# Tuning a nanobody against an RNase H domain

Our target was an RNase H type-1 domain-containing protein.

Target sequence: MIKVYIDASTKGNPGPSGGGILIIHENKQEQLTVPLSDGSNHQAEFEVFLKTLEILKEKGWVNETILCYSDSKVLVSTIDKNHTNNESFSSLLYEIQQLLAQFHLLILQWIPESKNKGADNLARQALQKQLNP

Starting nanobody, numbered sequentially along its chain: EVQLVESGGGLVQAGGSLRLSCAASGFTSDRKVFTWYRQAPGKEREWVAAILNYDRTKYADSVKGRFTISRDNSKNTVYLQMNSLKPEDTAVYYCNVFSIDPNGVVDRYWGQGTQVTVSS

Predicted starting complex, target first:
Amino acid sequence: MIKVYIDASTKGNPGPSGGGILIIHENKQEQLTVPLSDGSNHQAEFEVFLKTLEILKEKGWVNETILCYSDSKVLVSTIDKNHTNNESFSSLLYEIQQLLAQFHLLILQWIPESKNKGADNLARQALQKQLNP
Amino acid sequence: EVQLVESGGGLVQAGGSLRLSCAASGFTSDRKVFTWYRQAPGKEREWVAAILNYDRTKYADSVKGRFTISRDNSKNTVYLQMNSLKPEDTAVYYCNVFSIDPNGVVDRYWGQGTQVTVSS
């Protein structure tokens, strides 16, 4: 079983964004920072999830059971319902859906921000890299 | 005490159907993700199906179109409807639950299993 924590940090709304990804596999921890496109806070949360799926696929873990944690209620509810009326998310949701179909079992679970500090710190680091290249 | 009790297994001819049940009790978490696994003799336990939030379902390729997972939250029970059964579906079928608390702490529970035997 693999645990993943994700978060995004955006300056402004919309604005520059960075993503944090914390992966726990076999009691080993991997800390990743990823650049994100400029966009709204919510778009950044979708994009970091998309990049997380791409990374997990590249690592060869599509047949693993994966618990992915996010503090974005918008992201989690949209993935759970598998639908959005918001056109600003529809392209990202489509790409996410194509990747998710390749995974055996990935559970996206909401957690409070206070329980997601590791990913938040990584997201802030990623944003700072974008702001001060 | 957390308990998962599977039932509904048995012997059936190829092409037949069975309905497995998994009754869950003793859980205190608001969220449960129910899954079915199976283990054939001499093989590793393999994932079969899952039912997620909003009754979203996922299936292993080997069972798509033949098996249907569903649940009745009022009875805290999950079902696996198995149609068009094949000899290669012969296995012990296990109910598995991920119990996830509001802080994201996860516990995993297994039932004792129910035997399904499909004769050719």
């Amino acid at each position: 079983m693999i645990k993943v924590y994700i978060d995004a940090s955006t300056k402004g709304n919309p604005g520059p964004s960075g993503g944090g990804i914390l992966i726990i596999h076999e009691n080993k921890q991997e800390q990743l920072t990823v650049p994100l496109s400029d966009g709204s806070n919510h778009q950044a949360e979708f994009e970091v999830f998309l990049k997380t799926l791409e990374i997990l696929k590249e690592k060869g873990w599509v047949n693993e059971t994966i618990l992915c944690y996010s503090d974005s209620k918008v992201l989690v509810s949209t993935i759970d319902k598998n639908h959005t009326n918001n056109e600003s998310f529809s392209s990202l949701l489509y790409e996410i859906q194509q990747l998710l179909a390749q995974f055996h079992l990935l559970i996206l679970q909401w957690i409070p921000e206070s329980k997601n500090k590791g990913a938040d710190n990584l997201a802030r680091q990623a944003l700072q890299k974008q702001l001060n290249p | 005490e957390v308990q998962l009790v599977e039932s509904g297994g048995g012997l059936v001819q190829a092409g037949g159907s069975l309905r497995l049940s998994c009754a869950a009790s003793g859980f205190t978490s608001d969220r449960k993700v129910f899954t079915w696994y199976r283990q054939a003799p001499g093989k590793e336990r393999e994932w079969v199906a899952a039912i997620l939030n909003y009754d979203r379902t996922k299936y292993a390729d080997s069972v798509k179109g033949r098996f249907t997972i569903s649940r009745d939250n009022s009875k805290n029970t999950v079902y696996l409807q198995m149609n068009s059964l094949k000899p290669e579906d012969t296995a012990v079928y296990y109910c598995n639950v991920f119990s996830i608390d509001p802080n994201g702490v996860v516990d995993r529970y297994w039932g004792q299993g129910t035997q399904v035997t499909v004769s050719s």

Every structure and binding effect here was computed, and none was measured.

## Mutant 1: R31P and V106I

We began with R31P in the binder's CDR1 and V106I in CDR3. R31 had hydrogen-bonded to target Q109 and the backbone of target L108, while V106 rested against target L67.

The predicted verdict was strongly destabilizing for binding, so the starting design remained our reference, the best design so far. No reliable pose emerged. Proline cannot supply arginine's hydrogen bonds, a plausible cause, though the substitutions were not separated.

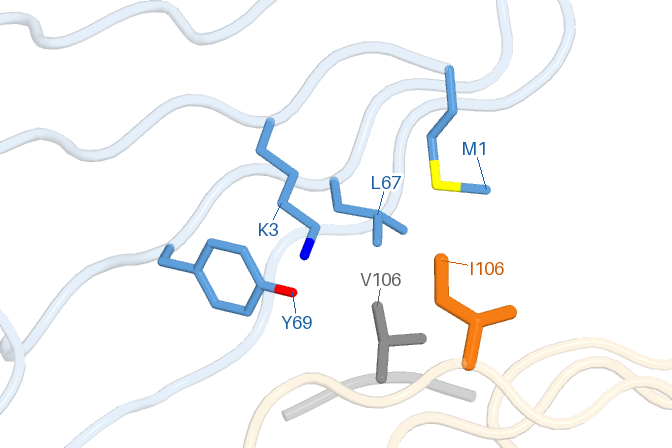
V106I beside target M1, K3, L67 and Y69, with the old side chain gray, the new one orange and target residues blue. Here and below, any dashes link polar atoms that lie close in one sampled model; the text follows the consensus of the predictions, so the two can differ.

## Mutant 2: K58N and F98I

Next came K58N in CDR2 and F98I in CDR3. K58 had hydrogen-bonded to the target backbone at L100 and F103, and F98 lay against target M1, T65 and I107.

This mutant was classed as affinity-enhancing in the prediction and became the reference. N58 kept the bond to target F103, and I98 kept contact with target I107. Binder L52 now met target L105 and I107, and binder R56 bonded to the backbone of target L106. The smaller side chains may have let CDR2 settle against this strand.

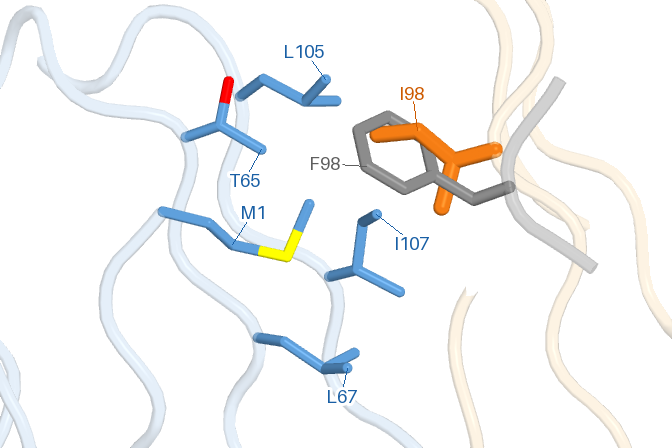
F98I among target M1, T65, L67, L105 and I107.

## Mutant 3: Y54H, N58M, I100T and N103D

This mutant combined Y54H, N58M, I100T and N103D. Y54 had touched target D80 and K81, N58 bonded to the target backbone, I100 met target I107 and Q109, and N103 grazed target I111 and K115.

With these substitutions, the binder was predicted to hold the target far less firmly, and the reference stood. The complex was too uncertain to interpret, although methionine would be expected to forfeit asparagine's hydrogen bond.

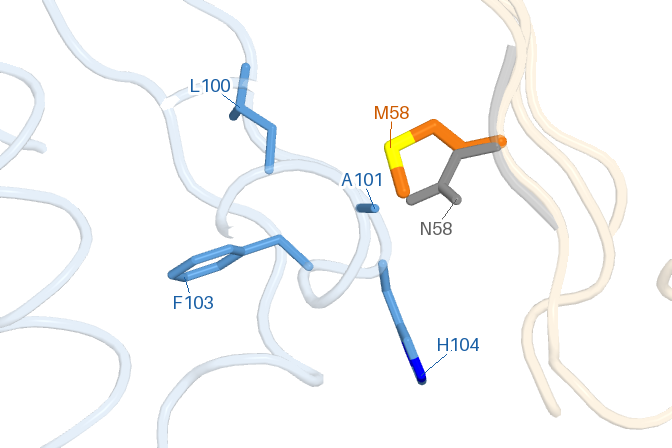
N58M, overlaid on the reference pose, near target L100, A101, F103 and H104.

## Mutant 4: Y54Q, I100T, G104W and V106F

Here Y54Q and I100T altered the contacts we just met, alongside G104W and V106F in CDR3. The G104 backbone had hydrogen-bonded to target Y69, and V106 touched target M1 and L67.

Once these were introduced, the modelled interaction weakened, and we kept the reference. W104 reached target W110, I111 and P112, and F106 met target L67 and I107. But the bonds to target Y69 and L106 disappeared, and T100 only brushed target Q109. The added bulk apparently did not repay those losses.

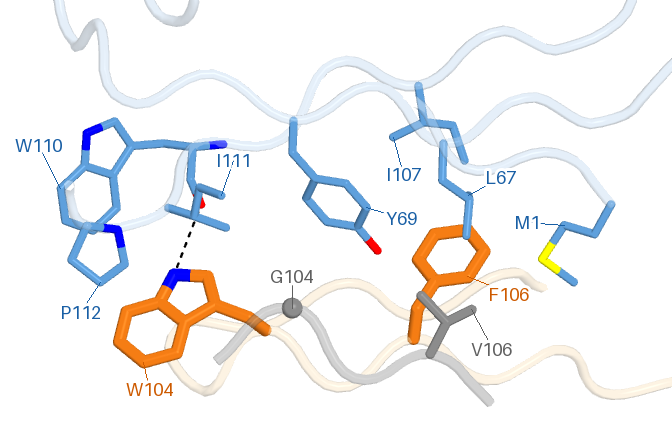
G104W and V106F with target L67, Y69, I107, W110, I111 and P112.

## Mutant 5: N53T and V106P

We then came to N53T in CDR2 and V106P. N53 had leaned on target D80 and hydrogen-bonded to it, while V106 sat against target M1 and L67.

The computed verdict was stabilizing for binding, and both substitutions entered the reference. T53 bonded to the backbone of target D80, and P106 added contact with target K3. Nearby, binder D55 and R56 engaged target N82. Proline may have steadied CDR3 while threonine reseated CDR2, but neither can take the credit alone.

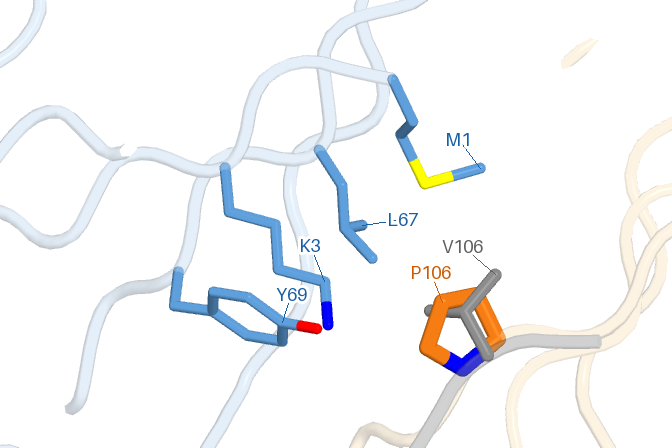
V106P beside target M1, K3, L67 and Y69.

## Mutant 6: D55H and R56V

D55H and R56V changed neighbors in CDR2. The D55 backbone had bonded to target N82. R56 lay along target I79 and N82 and bonded to the backbone of target L106.

The pair was classed as about affinity-neutral in the prediction and was not carried forward. H55 touched target K81, while V56 retained only target N82. Either arginine's extra contacts were dispensable or histidine made up for them.

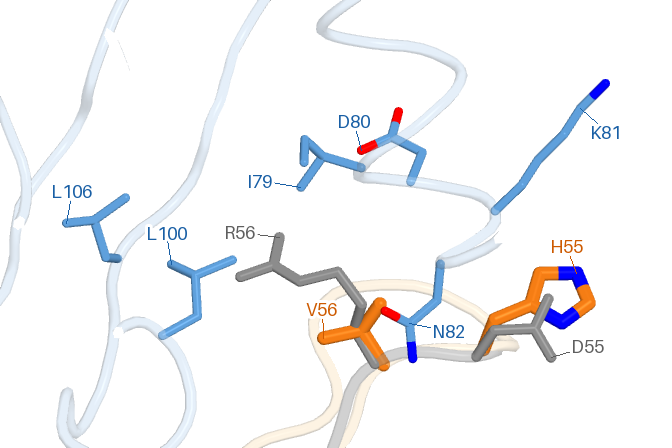
R56V and D55H with target I79, D80, K81, N82, L100 and L106.

## Mutant 7: R31K and T53D

R31K and T53D both involved partners of target D80. By now R31 formed a salt bridge with it, besides bonding to target L108 and Q109, and T53 bonded to its backbone.

The binder was predicted to grip far less firmly, leaving the reference in place. Neither new residue found a lasting contact, and neighboring CDR2 contacts fell away. Lysine keeps the charge but lacks arginine's broad array of hydrogen-bond donors, and D53 may have been repelled by target D80.

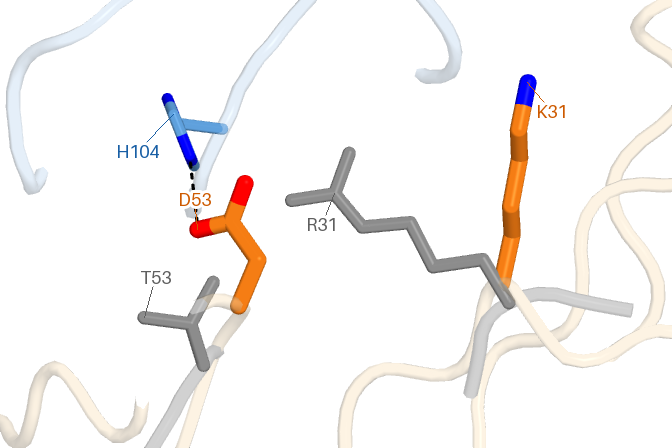
R31K and T53D with target H104, the earlier binder overlaid on the mutant's pose.

## Mutant 8: D30E, L52I, N103D and P106V

Next were D30E, L52I, N103D and P106V. D30 had no regular partner, L52 touched target L105 and I107, N103 hydrogen-bonded to target K115, and P106 met target M1, K3 and L67.

Once these were introduced, the predicted interaction persisted essentially unaltered, and so did the reference. E30 stayed free, I52 kept leucine's contacts, D103 formed a salt bridge with target K115, and V106 lost target K3. Small gains and losses may have cancelled.

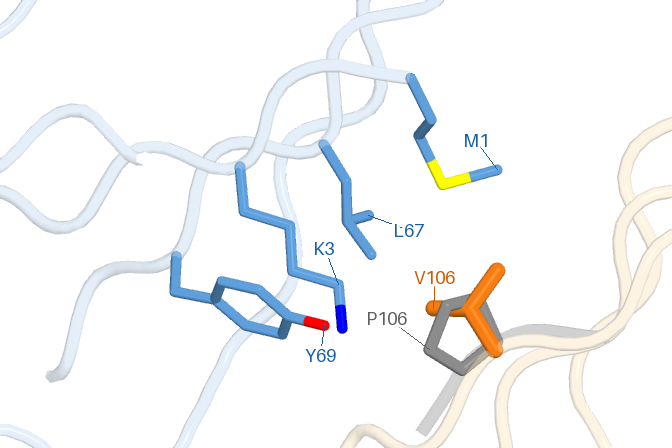
P106V beside target M1, K3, L67 and Y69.

## Mutant 9: R31N and I98L

This mutant paired R31N with I98L. R31 had linked target D80, L108 and Q109, and I98 pressed against target I107.

The predicted verdict was destabilizing for binding, and neither substitution was kept. N31 reached only target Q109, and L98 merely skimmed target M1, T65 and I107. Asparagine probably lacked the reach and charge for arginine's network, and leucine's different branching may have fitted less snugly.

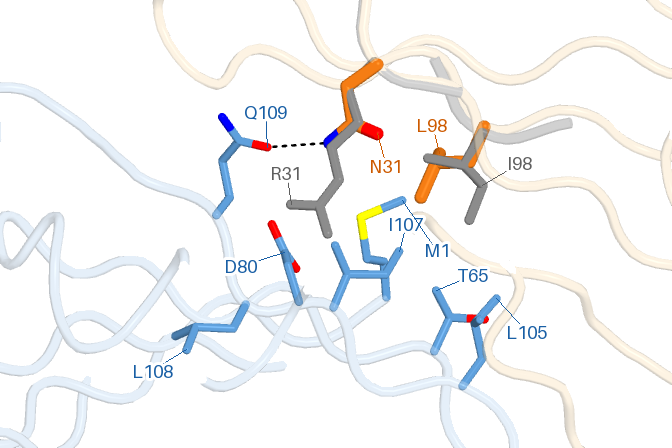
R31N and I98L with target M1, T65, D80, I107, L108 and Q109.

## Mutant 10: L52A and I98Y

L52A and I98Y changed two residues that had rested on target I107, with L52 also covering target L105.

The computed classification was strongly affinity-reducing, so the reference stayed. The binder adopted a different pose, with A52 against target H104 and Y98 bonded to the backbone of target L100. Shrinking one side chain while enlarging the other likely spoiled the fit to the hydrophobic strand.

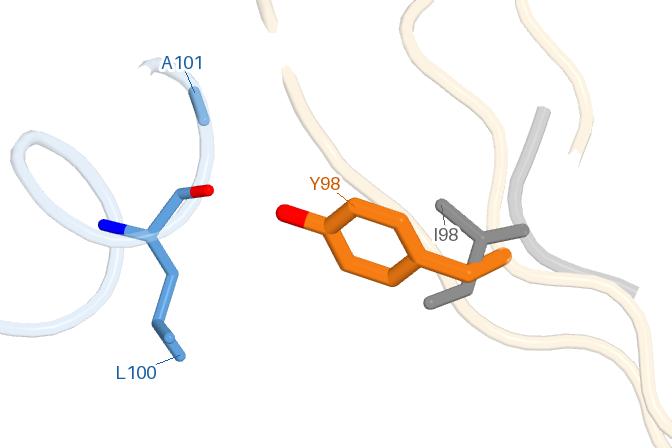
I98Y near target L100 and A101, the earlier binder overlaid on the mutant's pose.

## Mutant 11: R31M and I98N

R31M and I98N returned us to the arginine that bridged target D80, L108 and Q109, and the isoleucine on target I107.

With this pair, the binder was expected to hold on much more weakly, and it was set aside. There was no trustworthy pose to inspect. Chemistry suggests a double mismatch: a nonpolar residue facing polar partners, and a polar residue facing a hydrophobic one.

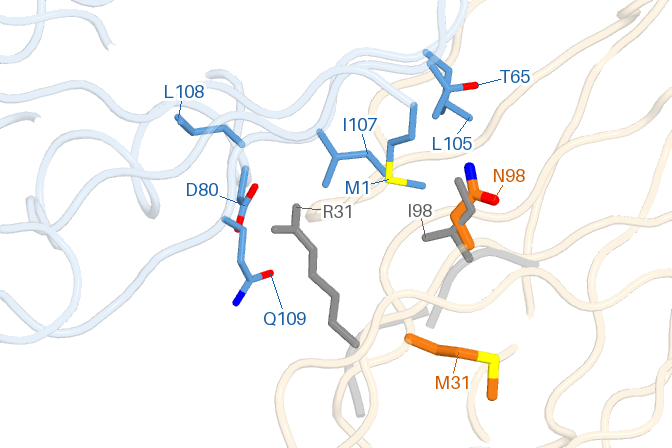
R31M and I98N, overlaid on the reference pose, with target D80, L105, I107, L108 and Q109.

## Mutant 12: L52I, D55H, N103D and D107E

Here L52I, D55H and N103D reappeared with D107E. L52 had covered target L105 and I107, the D55 backbone bonded to target N82, N103 bonded to target K115, and D107 had no consistent contact.

Once these were introduced, the predicted interaction strengthened, giving us a new reference. I52 preserved the hydrophobic contacts, H55 kept its backbone bond and added target K81, and D103 paired with the positive charge of target K115. E107 remained unengaged, while binder R56 gained target L100 and binder I98 gained target M1. The familiar substitutions had all appeared in neutral mutants, so the benefit may have depended on the combination.

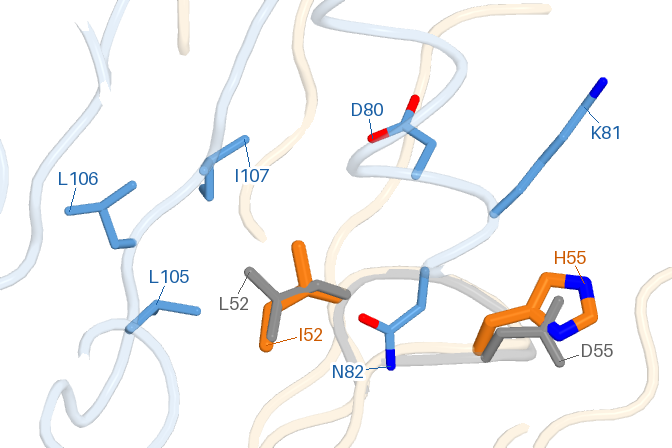
L52I and D55H with target D80, K81, N82, L105, L106 and I107.

## Mutant 13: I52Y, T53R, H55Y and R56Y

I52Y, T53R, H55Y and R56Y all fell in CDR2. I52 had touched target L105 and I107. T53, H55 and R56 lined target residues I79 through N82, with R56 also reaching target L100 and L106.

The modelled verdict was strongly destabilizing for binding, and the reference held. R53 gained a salt bridge with target D80, and Y52 a hydrogen bond to target Q109. Yet Y56 scarcely reached target L106, binder R31 lost target L108, and binder I98 lost target I107. The bulkier loop probably displaced established contacts.

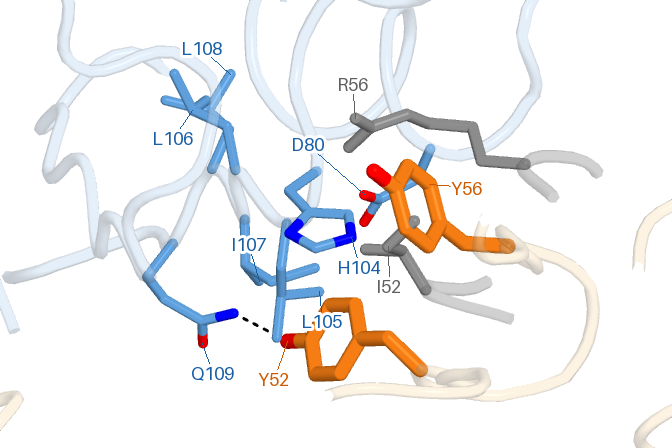
R56Y and I52Y with target D80 and H104 through Q109.

## Mutant 14: I52F, H55K, R56S and R108W

Then came I52F, H55K, R56S and R108W. I52 had covered target L105 and I107, H55 met target K81 and N82, R56 spanned target I79, N82, L100 and L106, and R108 hydrogen-bonded to target T65.

The prediction classed this mutant as sharply affinity-reducing, and it was dropped. F52 kept only target L105, K55 and S56 had no stable partners, and binder T53 released target D80. W108 found target M1, but that seemingly could not offset the loosening of CDR2.

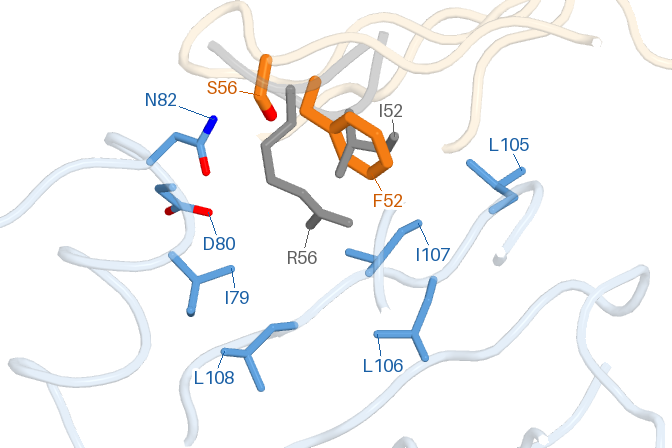
R56S and I52F with target I79, D80, N82 and L105 through L108.

## Mutant 15: Y54E, T57P, S99G and R108E

This mutant carried Y54E, T57P, S99G and R108E. Of the replaced residues, only R108 had a persistent contact in the reference, its bond to target T65.

The binder was predicted to hold the target about as firmly, and the reference was retained. None of the new residues engaged the target steadily, and the salt bridge to target K115 lapsed. That bridge and the T65 bond therefore seemed dispensable here.

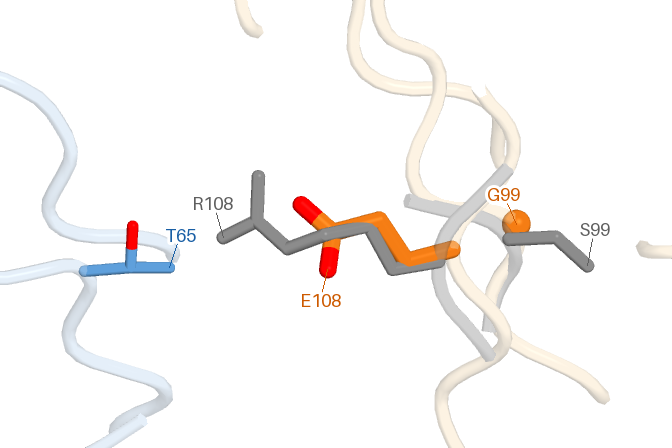
R108E and S99G with target T65.

## What this target wants

The best design was mutant 12, predicted to bind far better than the start, with a confidently modelled interface. It carried L52I, N53T, D55H, K58N, F98I, N103D, V106P and D107E.

Final sequence: EVQLVESGGGLVQAGGSLRLSCAASGFTSDRKVFTWYRQAPGKEREWVAAIITYHRTNYADSVKGRFTISRDNSKNTVYLQMNSLKPEDTAVYYCNVISIDPDGVPERYWGQGTQVTVSS

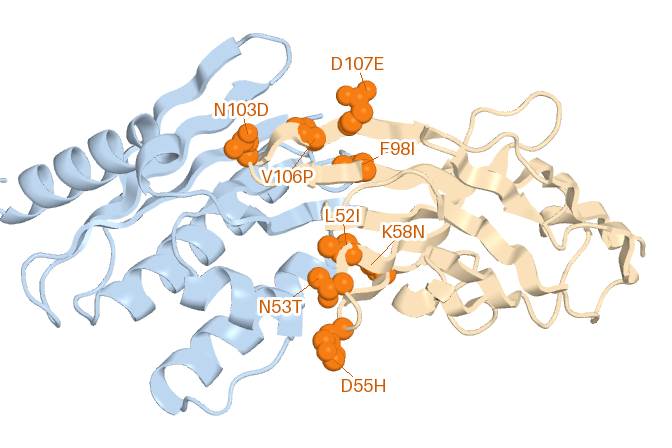
The final complex, with the target pale blue, the binder pale orange and side chains that differ from the start as orange spheres.

So what should we take away? Substitutions always came in groups, so each lesson is an inference. The predictions favored medium-sized aliphatic side chains over target L105 and I107: leucine or isoleucine at binder position 52, and isoleucine at 98. Beside that patch, they favored binder R31 linking target D80, L108 and Q109. Every mutant that replaced it fared worse.

Around this core, the favored binder used T53, R56 and N58 to hydrogen-bond to the target backbone, with H55 against target K81. In CDR3 it kept G104 by target Y69 and a compact proline or valine at 106 by target L67. The polar contacts of binder positions 103 and 108 looked negotiable.

The predictions argued against crowding CDR2 with aromatics, shrinking binder position 52 to alanine, putting a polar residue at 98, or placing an acid at 53 beside target D80. They favored preserving the fit along the target's hydrophobic strand over reaching for new contacts with larger side chains.